Scientist: The target is an ArnR1-like winged helix-turn-helix domain-containing protein from Nitrososphaerota, with this sequence: MKNLTDEGIRNIILKEFYKRSKVKSENPKLHMYNFPELKEINNERIFENIKYLINENLVRGGIDQGENESFPWISRLTPLGIKLVEDEK

The starting design is a 68-residue minibinder: SRRARREFIRRLLRRLRRAAERYPDDEDLEGYAAALAWWASRPGFPEPVSEAIYGELRRILARRRRRA

Predicted structure:
């Protein structure tokens, strides 16, 4: 099993959305989440890192709550998120 | 529980359908639908929900194409 840090998980997510920000948004395949490097990471770790990105204002998104479940989602990078990815070249 | 998780996903799908009907121009709809489809495709989520989610995604994008 590949052992990724939380920062590594967040960078994978940010970079994927960065690539999508440069492509016209009419194609649904380009908007599907495609994180092959996260296949083996459990859902809870991915969830917590998406929540972190939302709370840090690096992505635009939300968290839908159920009784014992929550559902984090991302629509796009914020300007701060874009700058962060571009500054880490 | 698996039953509670399935009901949560179905509730989210119903919310997506209503949002797409009421707010077809909401810029977050594609992101929300894509997230729901992806989460539904991962281990621990019921696979049949993915087909319904893909249907909603296609409807959202078709509506936007007609407006563009």
């Amino acid at each position: 099993m590949k052992n990724l840090t939380d920062e590594g998980i967040r960078n994978i997510i940010l970079k994927e959305f960065y690539k999508r920000s440069k492509v016209k948004s009419e194609n649904p395949k380009l908007h599907m989440y495609n994180f092959p490097e996260l296949k083996e990471i459990n859902n809870e770790r991915i969830f917590e890192n998406i929540k972190y990105l939302i709370n840090e204002n690096l992505v635009r998104g939300g968290i839908d709550q159920g009784e014992n479940e929550s559902f984090p989602w991302i629509s796009r990078l914020t300007p701060l998120g874009i700058k962060l990815v571009e500054d880490e070249k | 529980s698996r039953r509670a998780r399935r009901e949560f996903i179905r509730r989210l799908l119903r919310r997506l359908r209503r949002a797409a009907e009421r707010y077809p121009d909401d810029e977050d709809l594609e992101g929300y639908a894509a997230a729901l489809a992806w989460w539904a495709s991962r281990p621990g989520f019921p696979e049949p929900v993915s087909e319904a989610i893909y249907g909603e995604l296609r409807r959202i994008l078709a509506r936007r194409r007609r407006r563009a």

How does it sit on the target?

Colleague: The structures and binding effects here are all computed, with no experimental measurement behind them. The binder has three helices, and the second supplies most of the interface. Its Tyr32, Ala35, Leu36, Trp38 and Trp39 cover a largely aromatic surface formed by the target's Tyr33, Phe35, Ile46, Phe47, Phe71 and Trp73. From helix 1, Phe8 and Leu12 also meet target Phe71, while helix 3 reaches the target's Pro28 and Met32. Salt bridges link the binder to target Arg60, Asp64, Glu69 and Arg76.

Scientist: What happens with R11Q/E30Q/R42Q in the binder?

Colleague: That variant is predicted to bind far worse. In the starting design, binder Arg42 reaches from a loop to hydrogen-bond with target Asn43 and the backbone of Leu38 and Ile41. Binder Glu30 hydrogen-bonds to target His31, and binder Arg11 grazes target Gly66. A shorter, neutral glutamine may be unable to replace Arg42, but the variant has no reliable pose and the three mutations can't be separated.

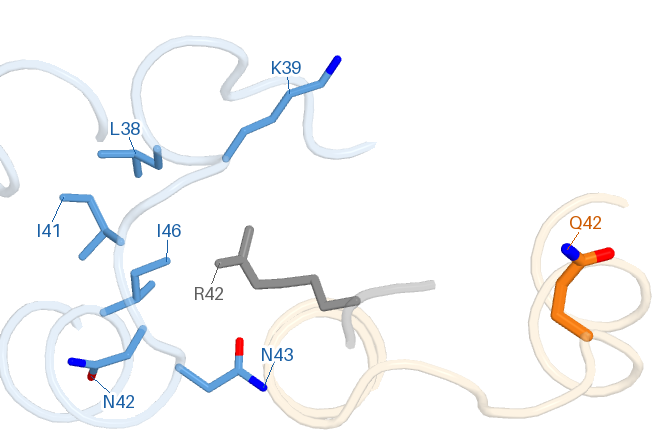
R42Q laid onto the earlier pose near target Leu38, Ile41 and Asn43, with the old side chain gray, the new one orange and target residues blue. Dashes in these pictures mark polar contacts in a single prediction; some don't hold up in repeat predictions, and the text doesn't count them.

Scientist: What about G31E/A35K/L36A, in helix 2?

Colleague: Computed binding drops sharply, and the binder can't be placed with confidence. Originally, its Gly31 lies close to the target, Ala35 nestles against target Tyr33, Phe71 and Trp73, and Leu36 leans on the same Phe71. Long, charged side chains may fit poorly there, and shortening the leucine removes hydrophobic surface. Any of these could contribute.

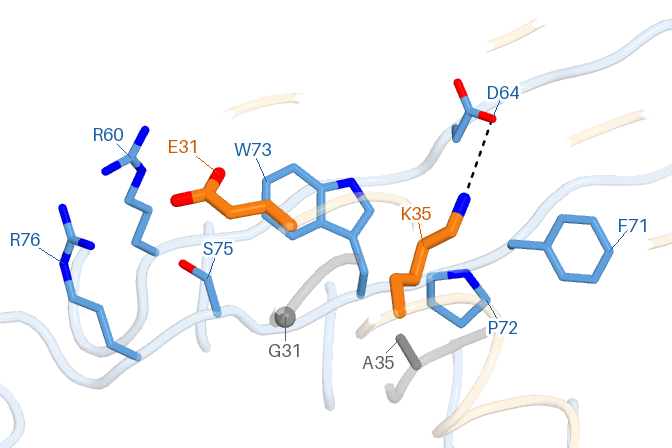
A35K and G31E, with target residues including Arg60, Phe71, Trp73 and Ser75.

Scientist: How does W39L fare?

Colleague: It is predicted to be harmless, with no gain, so the starting design remains the working design. Binder Trp39 contacts target Asn43, Ile46, Phe47 and Phe71 and hydrogen-bonds to the backbone of Pro72. Leucine retains only the contacts with the phenylalanines, which suggests that the large ring and its hydrogen bond are dispensable.

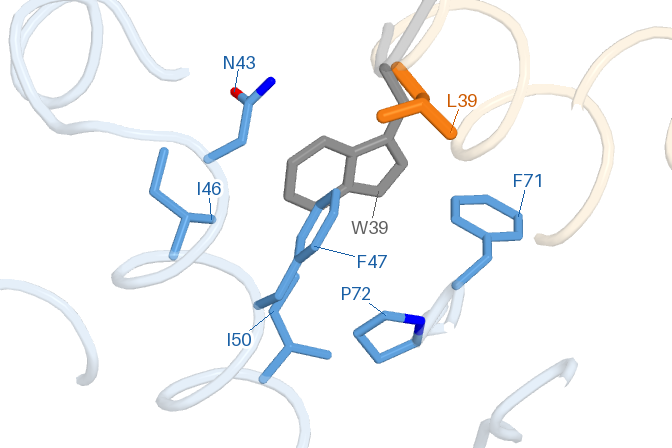
W39L beside target Ile46, Phe47, Phe71 and Pro72.

Scientist: And R5N/L12S/Y32T?

Colleague: Computed binding stays about level. The binder gives up Arg5's salt bridge to target Glu69, Leu12's packing against target Asp64 and Phe71, and Tyr32's hydrogen bond to that aspartate. Its Thr32 only skims the rings that tyrosine covered. The pose shifts, however, and binder Arg15 finds target Phe71 and the backbone of Asp64 and Glu69, which may compensate. The mutations aren't kept.

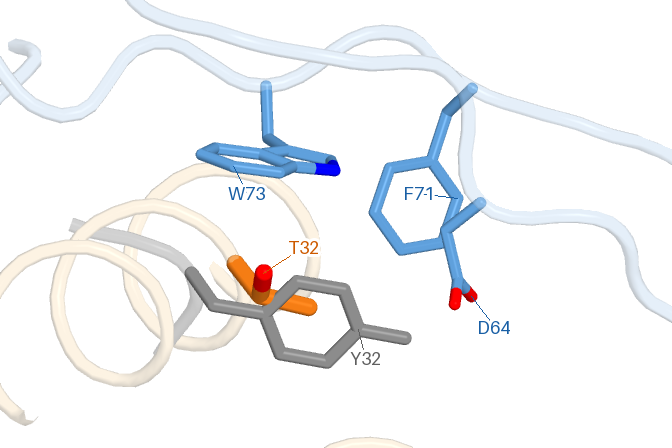
Y32T with target Asp64, Phe71 and Trp73.

Scientist: What does F45S do, in the loop after helix 2?

Colleague: It is predicted to impair binding severely, leaving no dependable pose. Binder Phe45 only brushes target Asn43, so its contacts don't explain the loss. Perhaps the ring supports the binder's own loop in a way that small, polar serine can't.

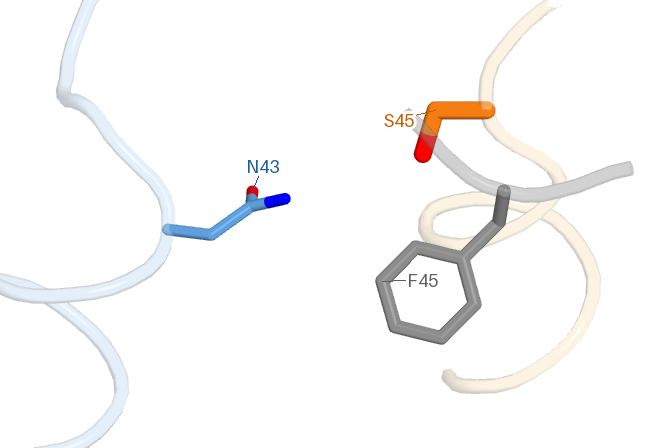
F45S laid onto the earlier pose, near target Asn43.

Scientist: And P43Y, in the same loop?

Colleague: Predicted binding hardly changes, and proline stays. The backbone of binder Pro43 hydrogen-bonds to target Asn43, whereas tyrosine makes only glancing contact with target Asn43 and Glu69. That bond appears to be expendable.

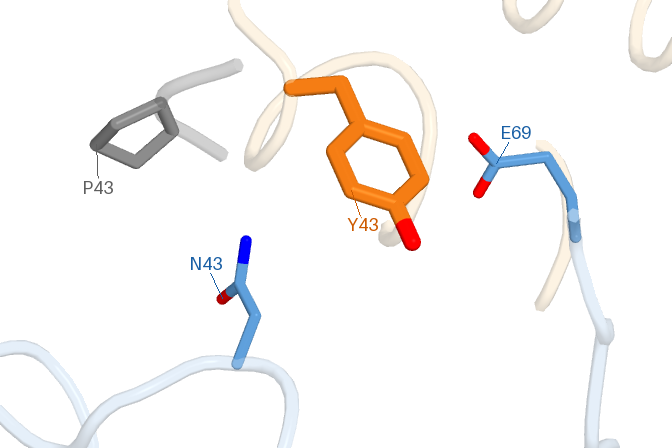
P43Y near target Asn43 and Glu69.

Scientist: What comes of L61A, in helix 3?

Colleague: It is predicted to be neutral and isn't adopted. Alanine still rests against target Pro28, as leucine does, so a small side chain seems sufficient. Elsewhere, binder Trp39 loses touch with target Ile46 at no evident cost.

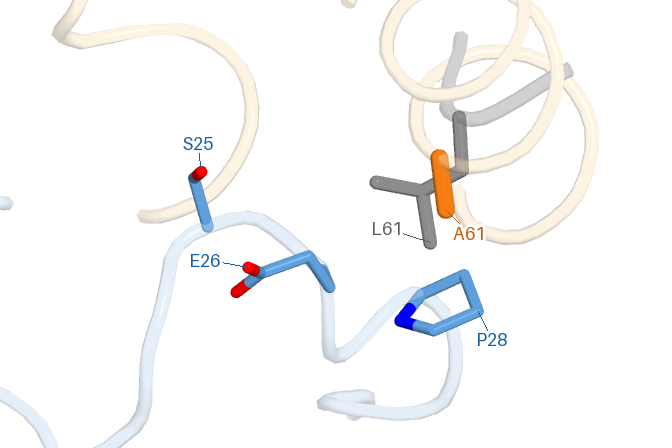
L61A with target Ser25, Glu26 and Pro28.

Scientist: How about R11K, in helix 1?

Colleague: By the model, it is about as likely to bind, so arginine remains. Lysine preserves the positive charge but loses the faint contact with target Gly66, which probably contributes little.

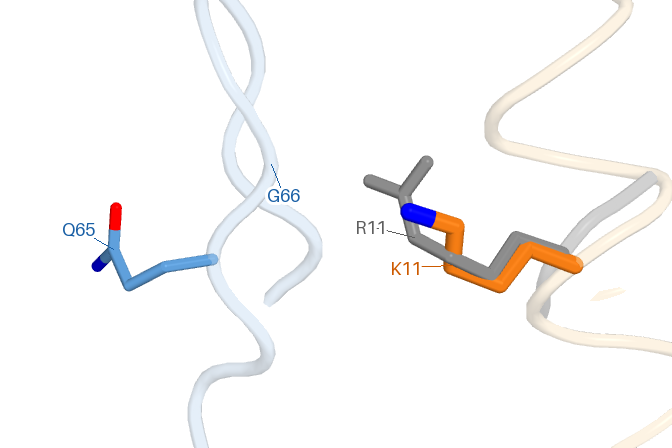
R11K near target Gln65 and Gly66.

Scientist: What is the result of A35G/L36V/W39P?

Colleague: Computed binding is much the same, and the working design stands. All three positions lose their close packing on the target's aromatic surface, and glycine and proline generally weaken helices. But the binder shifts, bringing its Tyr23 onto target Trp73 and its Asp25 into a salt bridge with target Arg76. Those new contacts may offset the losses.

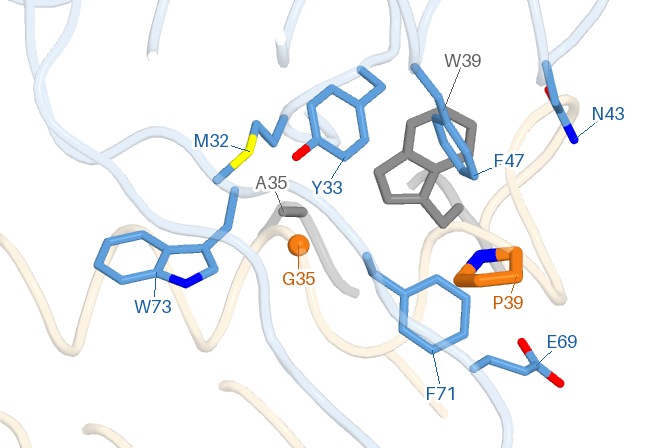
W39P and A35G, with target residues including Tyr33, Asn43, Phe47 and Phe71.

Scientist: And F8M/G31V/L36V?

Colleague: This variant is predicted to bind worse, and its placement is uncertain. Binder Phe8 normally lies across target Gln65, Gly66, Glu69, Ser70 and Phe71, a stretch that flexible methionine may cover less well. Valine could also crowd the place where binder Gly31 approaches target Tyr33, Ile74 and Ser75. L36V is tolerated in the previous combination, but no single mutation can be blamed or cleared here.

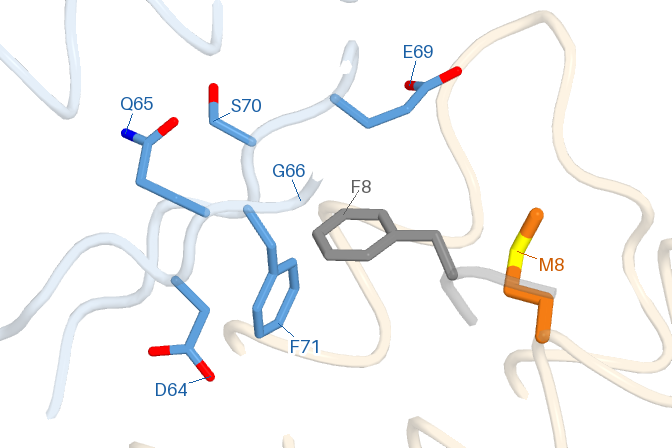
F8M laid onto the earlier pose, beside target Gln65, Gly66, Glu69 and Phe71.

Scientist: What about S1K, at the binder's N-terminus?

Colleague: It makes no appreciable difference to predicted binding and is left out. Neither residue holds a lasting contact with the target. There are small rearrangements elsewhere, such as binder Tyr54 trading target Met32 for Leu30.

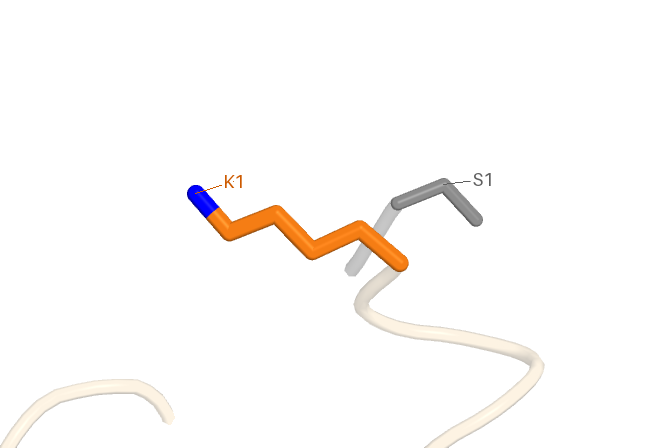
S1K, with no target residue close enough to be drawn.

Scientist: How does G44E fare, in the loop before helix 3?

Colleague: It is predicted to improve binding, and this variant becomes the working design. Neither glycine nor glutamate steadily contacts the target, so the effect looks indirect, perhaps through a less flexible loop. The pose shifts: binder Arg22 forms a salt bridge with target Asp64, and binder Tyr23 and Glu27 settle against target Trp73 and Arg76, respectively. Binder Phe8 loses part of its footprint.

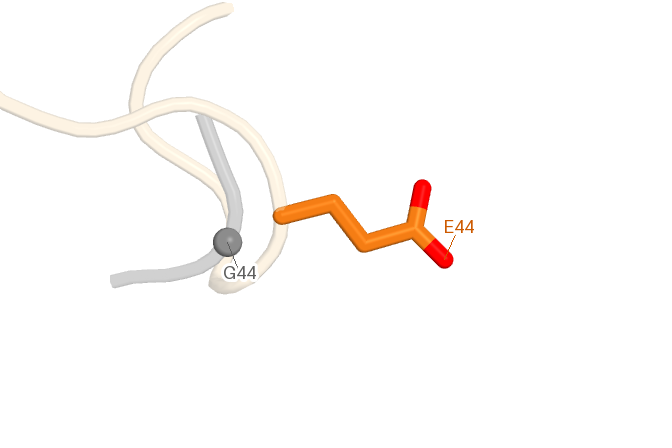
G44E, with the old binder laid onto the new pose and no target residue near enough to show.

Scientist: On that background, what does A35G/P48E/G55A do?

Colleague: Computed binding goes up, and all three mutations are carried forward. Binder Gly35 only grazes target Tyr33 and Phe71, where alanine fits snugly, and positions 48 and 55 make no steady contact before or after. The pose moves again, dropping those newly gained contacts and restoring the salt bridge from binder Arg5 to target Glu69. Alanine favors a helix more than glycine does, so G55A might steady helix 3, but the credit belongs to the group.

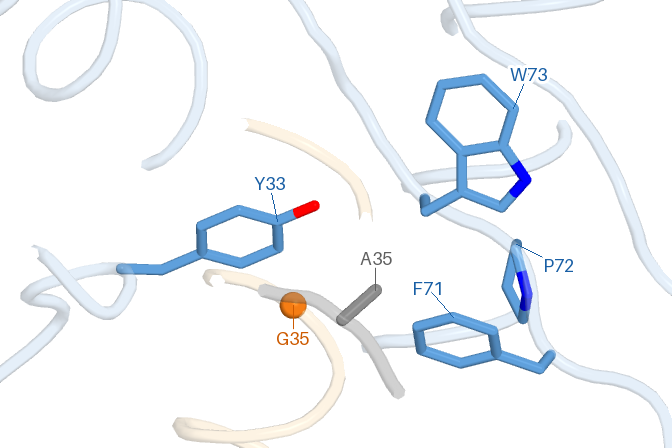
A35G beside target Tyr33, Phe71, Pro72 and Trp73.

Scientist: What happens with W38F?

Colleague: The model makes it far less likely to bind, so tryptophan stays. From helix 2, binder Trp38 spans target Tyr33, Phe35, Ile46 and Phe47. Phenylalanine reaches only Tyr33 and Phe35, and neighboring binder residues lose contacts with target Leu30 and Met32. A new salt bridge from binder Arg65 to target Glu26 doesn't make up for this. The site seems to need the larger ring to bridge the target's loop and helix.

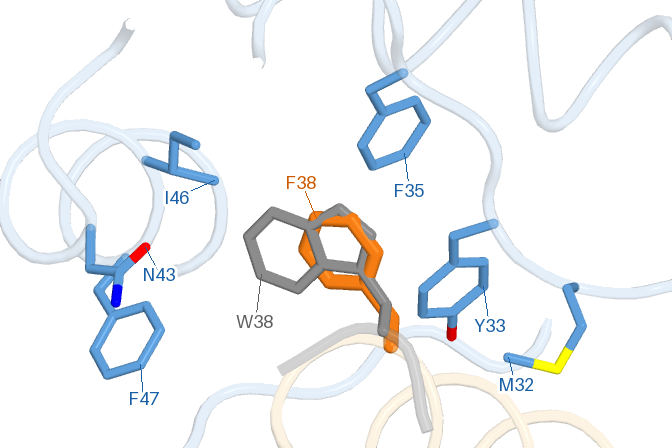
W38F among target Tyr33, Phe35, Ile46 and Phe47.

Scientist: And V49L, in helix 3?

Colleague: That mutation is predicted to be helpful and joins the working design. Neither side chain directly engages the target. Leucine suits a helix better than valine and may adjust the binder's internal packing. Binder Glu30 and Ile60 gain contact with target Leu30, and binder Phe8 with target Asp64, but other contacts disappear, so the cause is unclear.

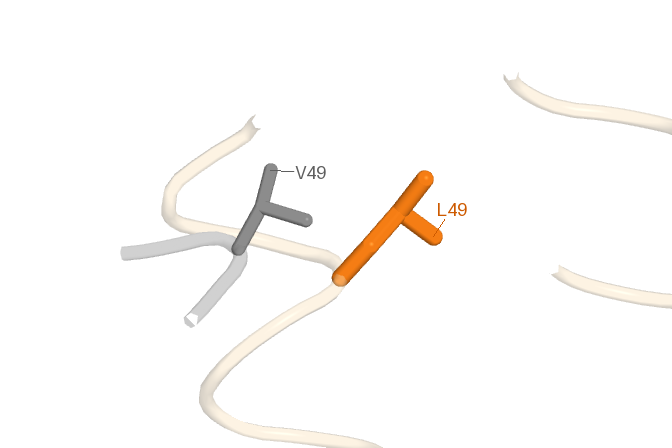
V49L, with no target residue within drawing distance.

Scientist: What is the effect of L36T?

Colleague: Computed binding goes down, and leucine is retained. Threonine still meets target Phe71, but the pose shifts, and binder Arg11 and Arg15 replace Arg5 as partners of target Glu69. Since similarly sized valine is tolerated in one earlier combination, the trouble may be a polar hydroxyl beside the aromatic ring, though the backgrounds differ.

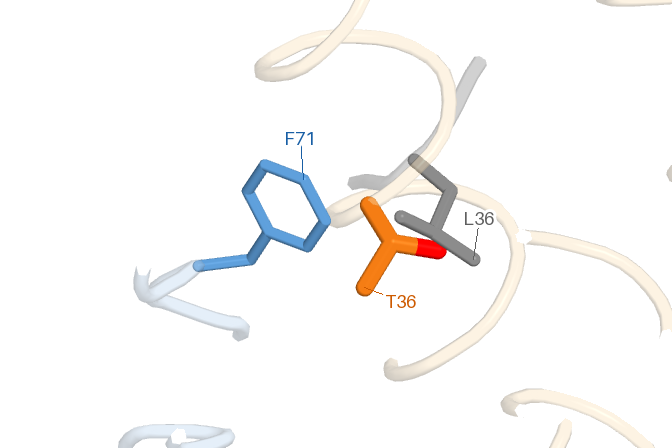
L36T next to target Phe71.

Scientist: How about E56R, in helix 3?

Colleague: The charge reversal is predicted to be harmless, but brings no benefit and isn't kept. Position 56 has no stable target contact either way. Binder Arg42 adds a hydrogen bond to the backbone of target Leu38, and binder Tyr54 regains target Met32, so extra contacts needn't raise computed binding.

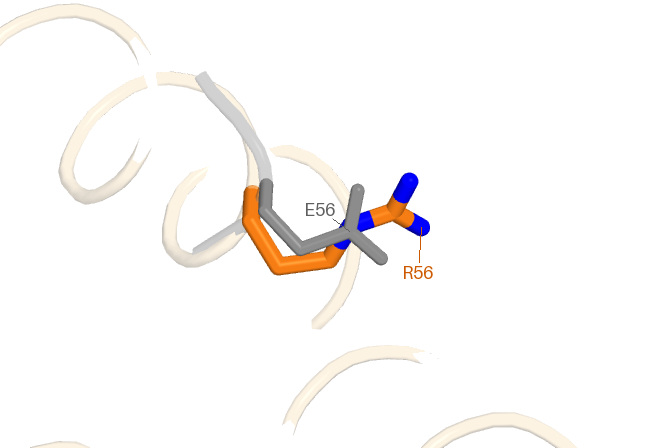
E56R, with no target residue close enough to appear.

Scientist: And L12H/L61W/R64V?

Colleague: That combination is predicted to be very harmful and is set aside. Binder His12 still contacts target Asp64 and Phe71, but is more polar than leucine. Bulky Trp61 keeps target Pro28, leaves Lys29 and spreads onto Ser25, Glu26 and His31, while binder Val64 loses arginine's contact with Pro28. Binder Phe8 and Glu30 lose some packing too. The tryptophan may nudge the binder out of its fit, but its effect isn't isolated.

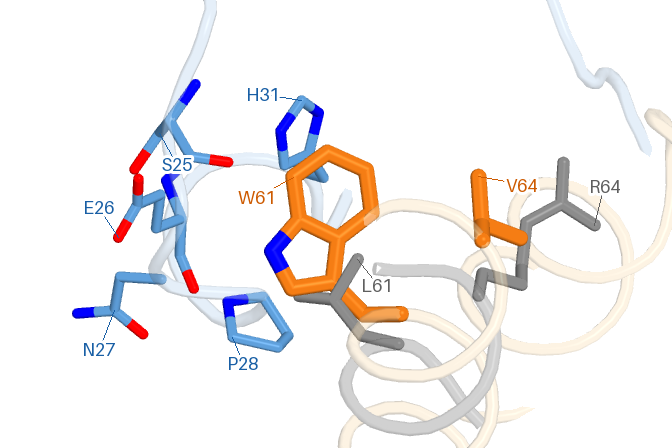
L61W and R64V near target Ser25, Glu26, Pro28 and His31, with the old binder laid onto the new pose.

Scientist: Which design is best overall?

Colleague: The one carrying A35G/G44E/P48E/V49L/G55A: SRRARREFIRRLLRRLRRAAERYPDDEDLEGYAAGLAWWASRPEFPEELSEAIYAELRRILARRRRRA

It is predicted to bind far better than the starting design, with a confidently modelled interface. None of its mutated residues makes a substantial target contact, which suggests that they act through the binder's shape or positioning.

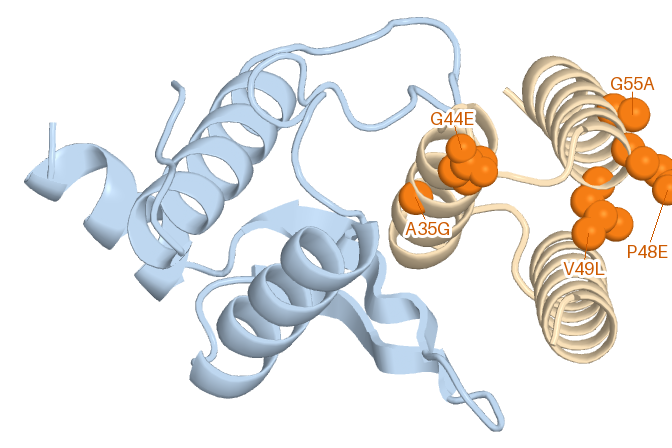
The whole final complex, with the target pale blue, the binder pale orange and side chains that differ from the start as orange spheres.

Scientist: So what does this target want from a binder?

Colleague: The predictions favor hydrophobic cover for its aromatic surface. The clearest preferences are tryptophan at binder position 38, spanning target Tyr33, Phe35, Ile46 and Phe47, and nonpolar leucine at 36, against target Phe71. The binder's Phe8, Leu12, Tyr32 and Trp39 surround that same ring, although the last three can be replaced in some settings.

Around this patch, the best model pairs binder Arg5 and Arg15 with target Glu69 and Asp64, and binder Glu27 and Asp28 with target Arg76 and Arg60. Binder Arg42 hydrogen-bonds to target Asn43 and nearby backbone. None of these charged residues is tested alone.

Away from the main contacts, the predictions favor keeping the binder's Phe45, with glutamate at 44 and leucine at 49. They argue against a smaller ring at 38, threonine at 36 and serine at 45. More tentatively, because the evidence comes from combined mutations, they discourage larger side chains at 31, 35 and 61, and replacing the binder's Phe8 or Arg42.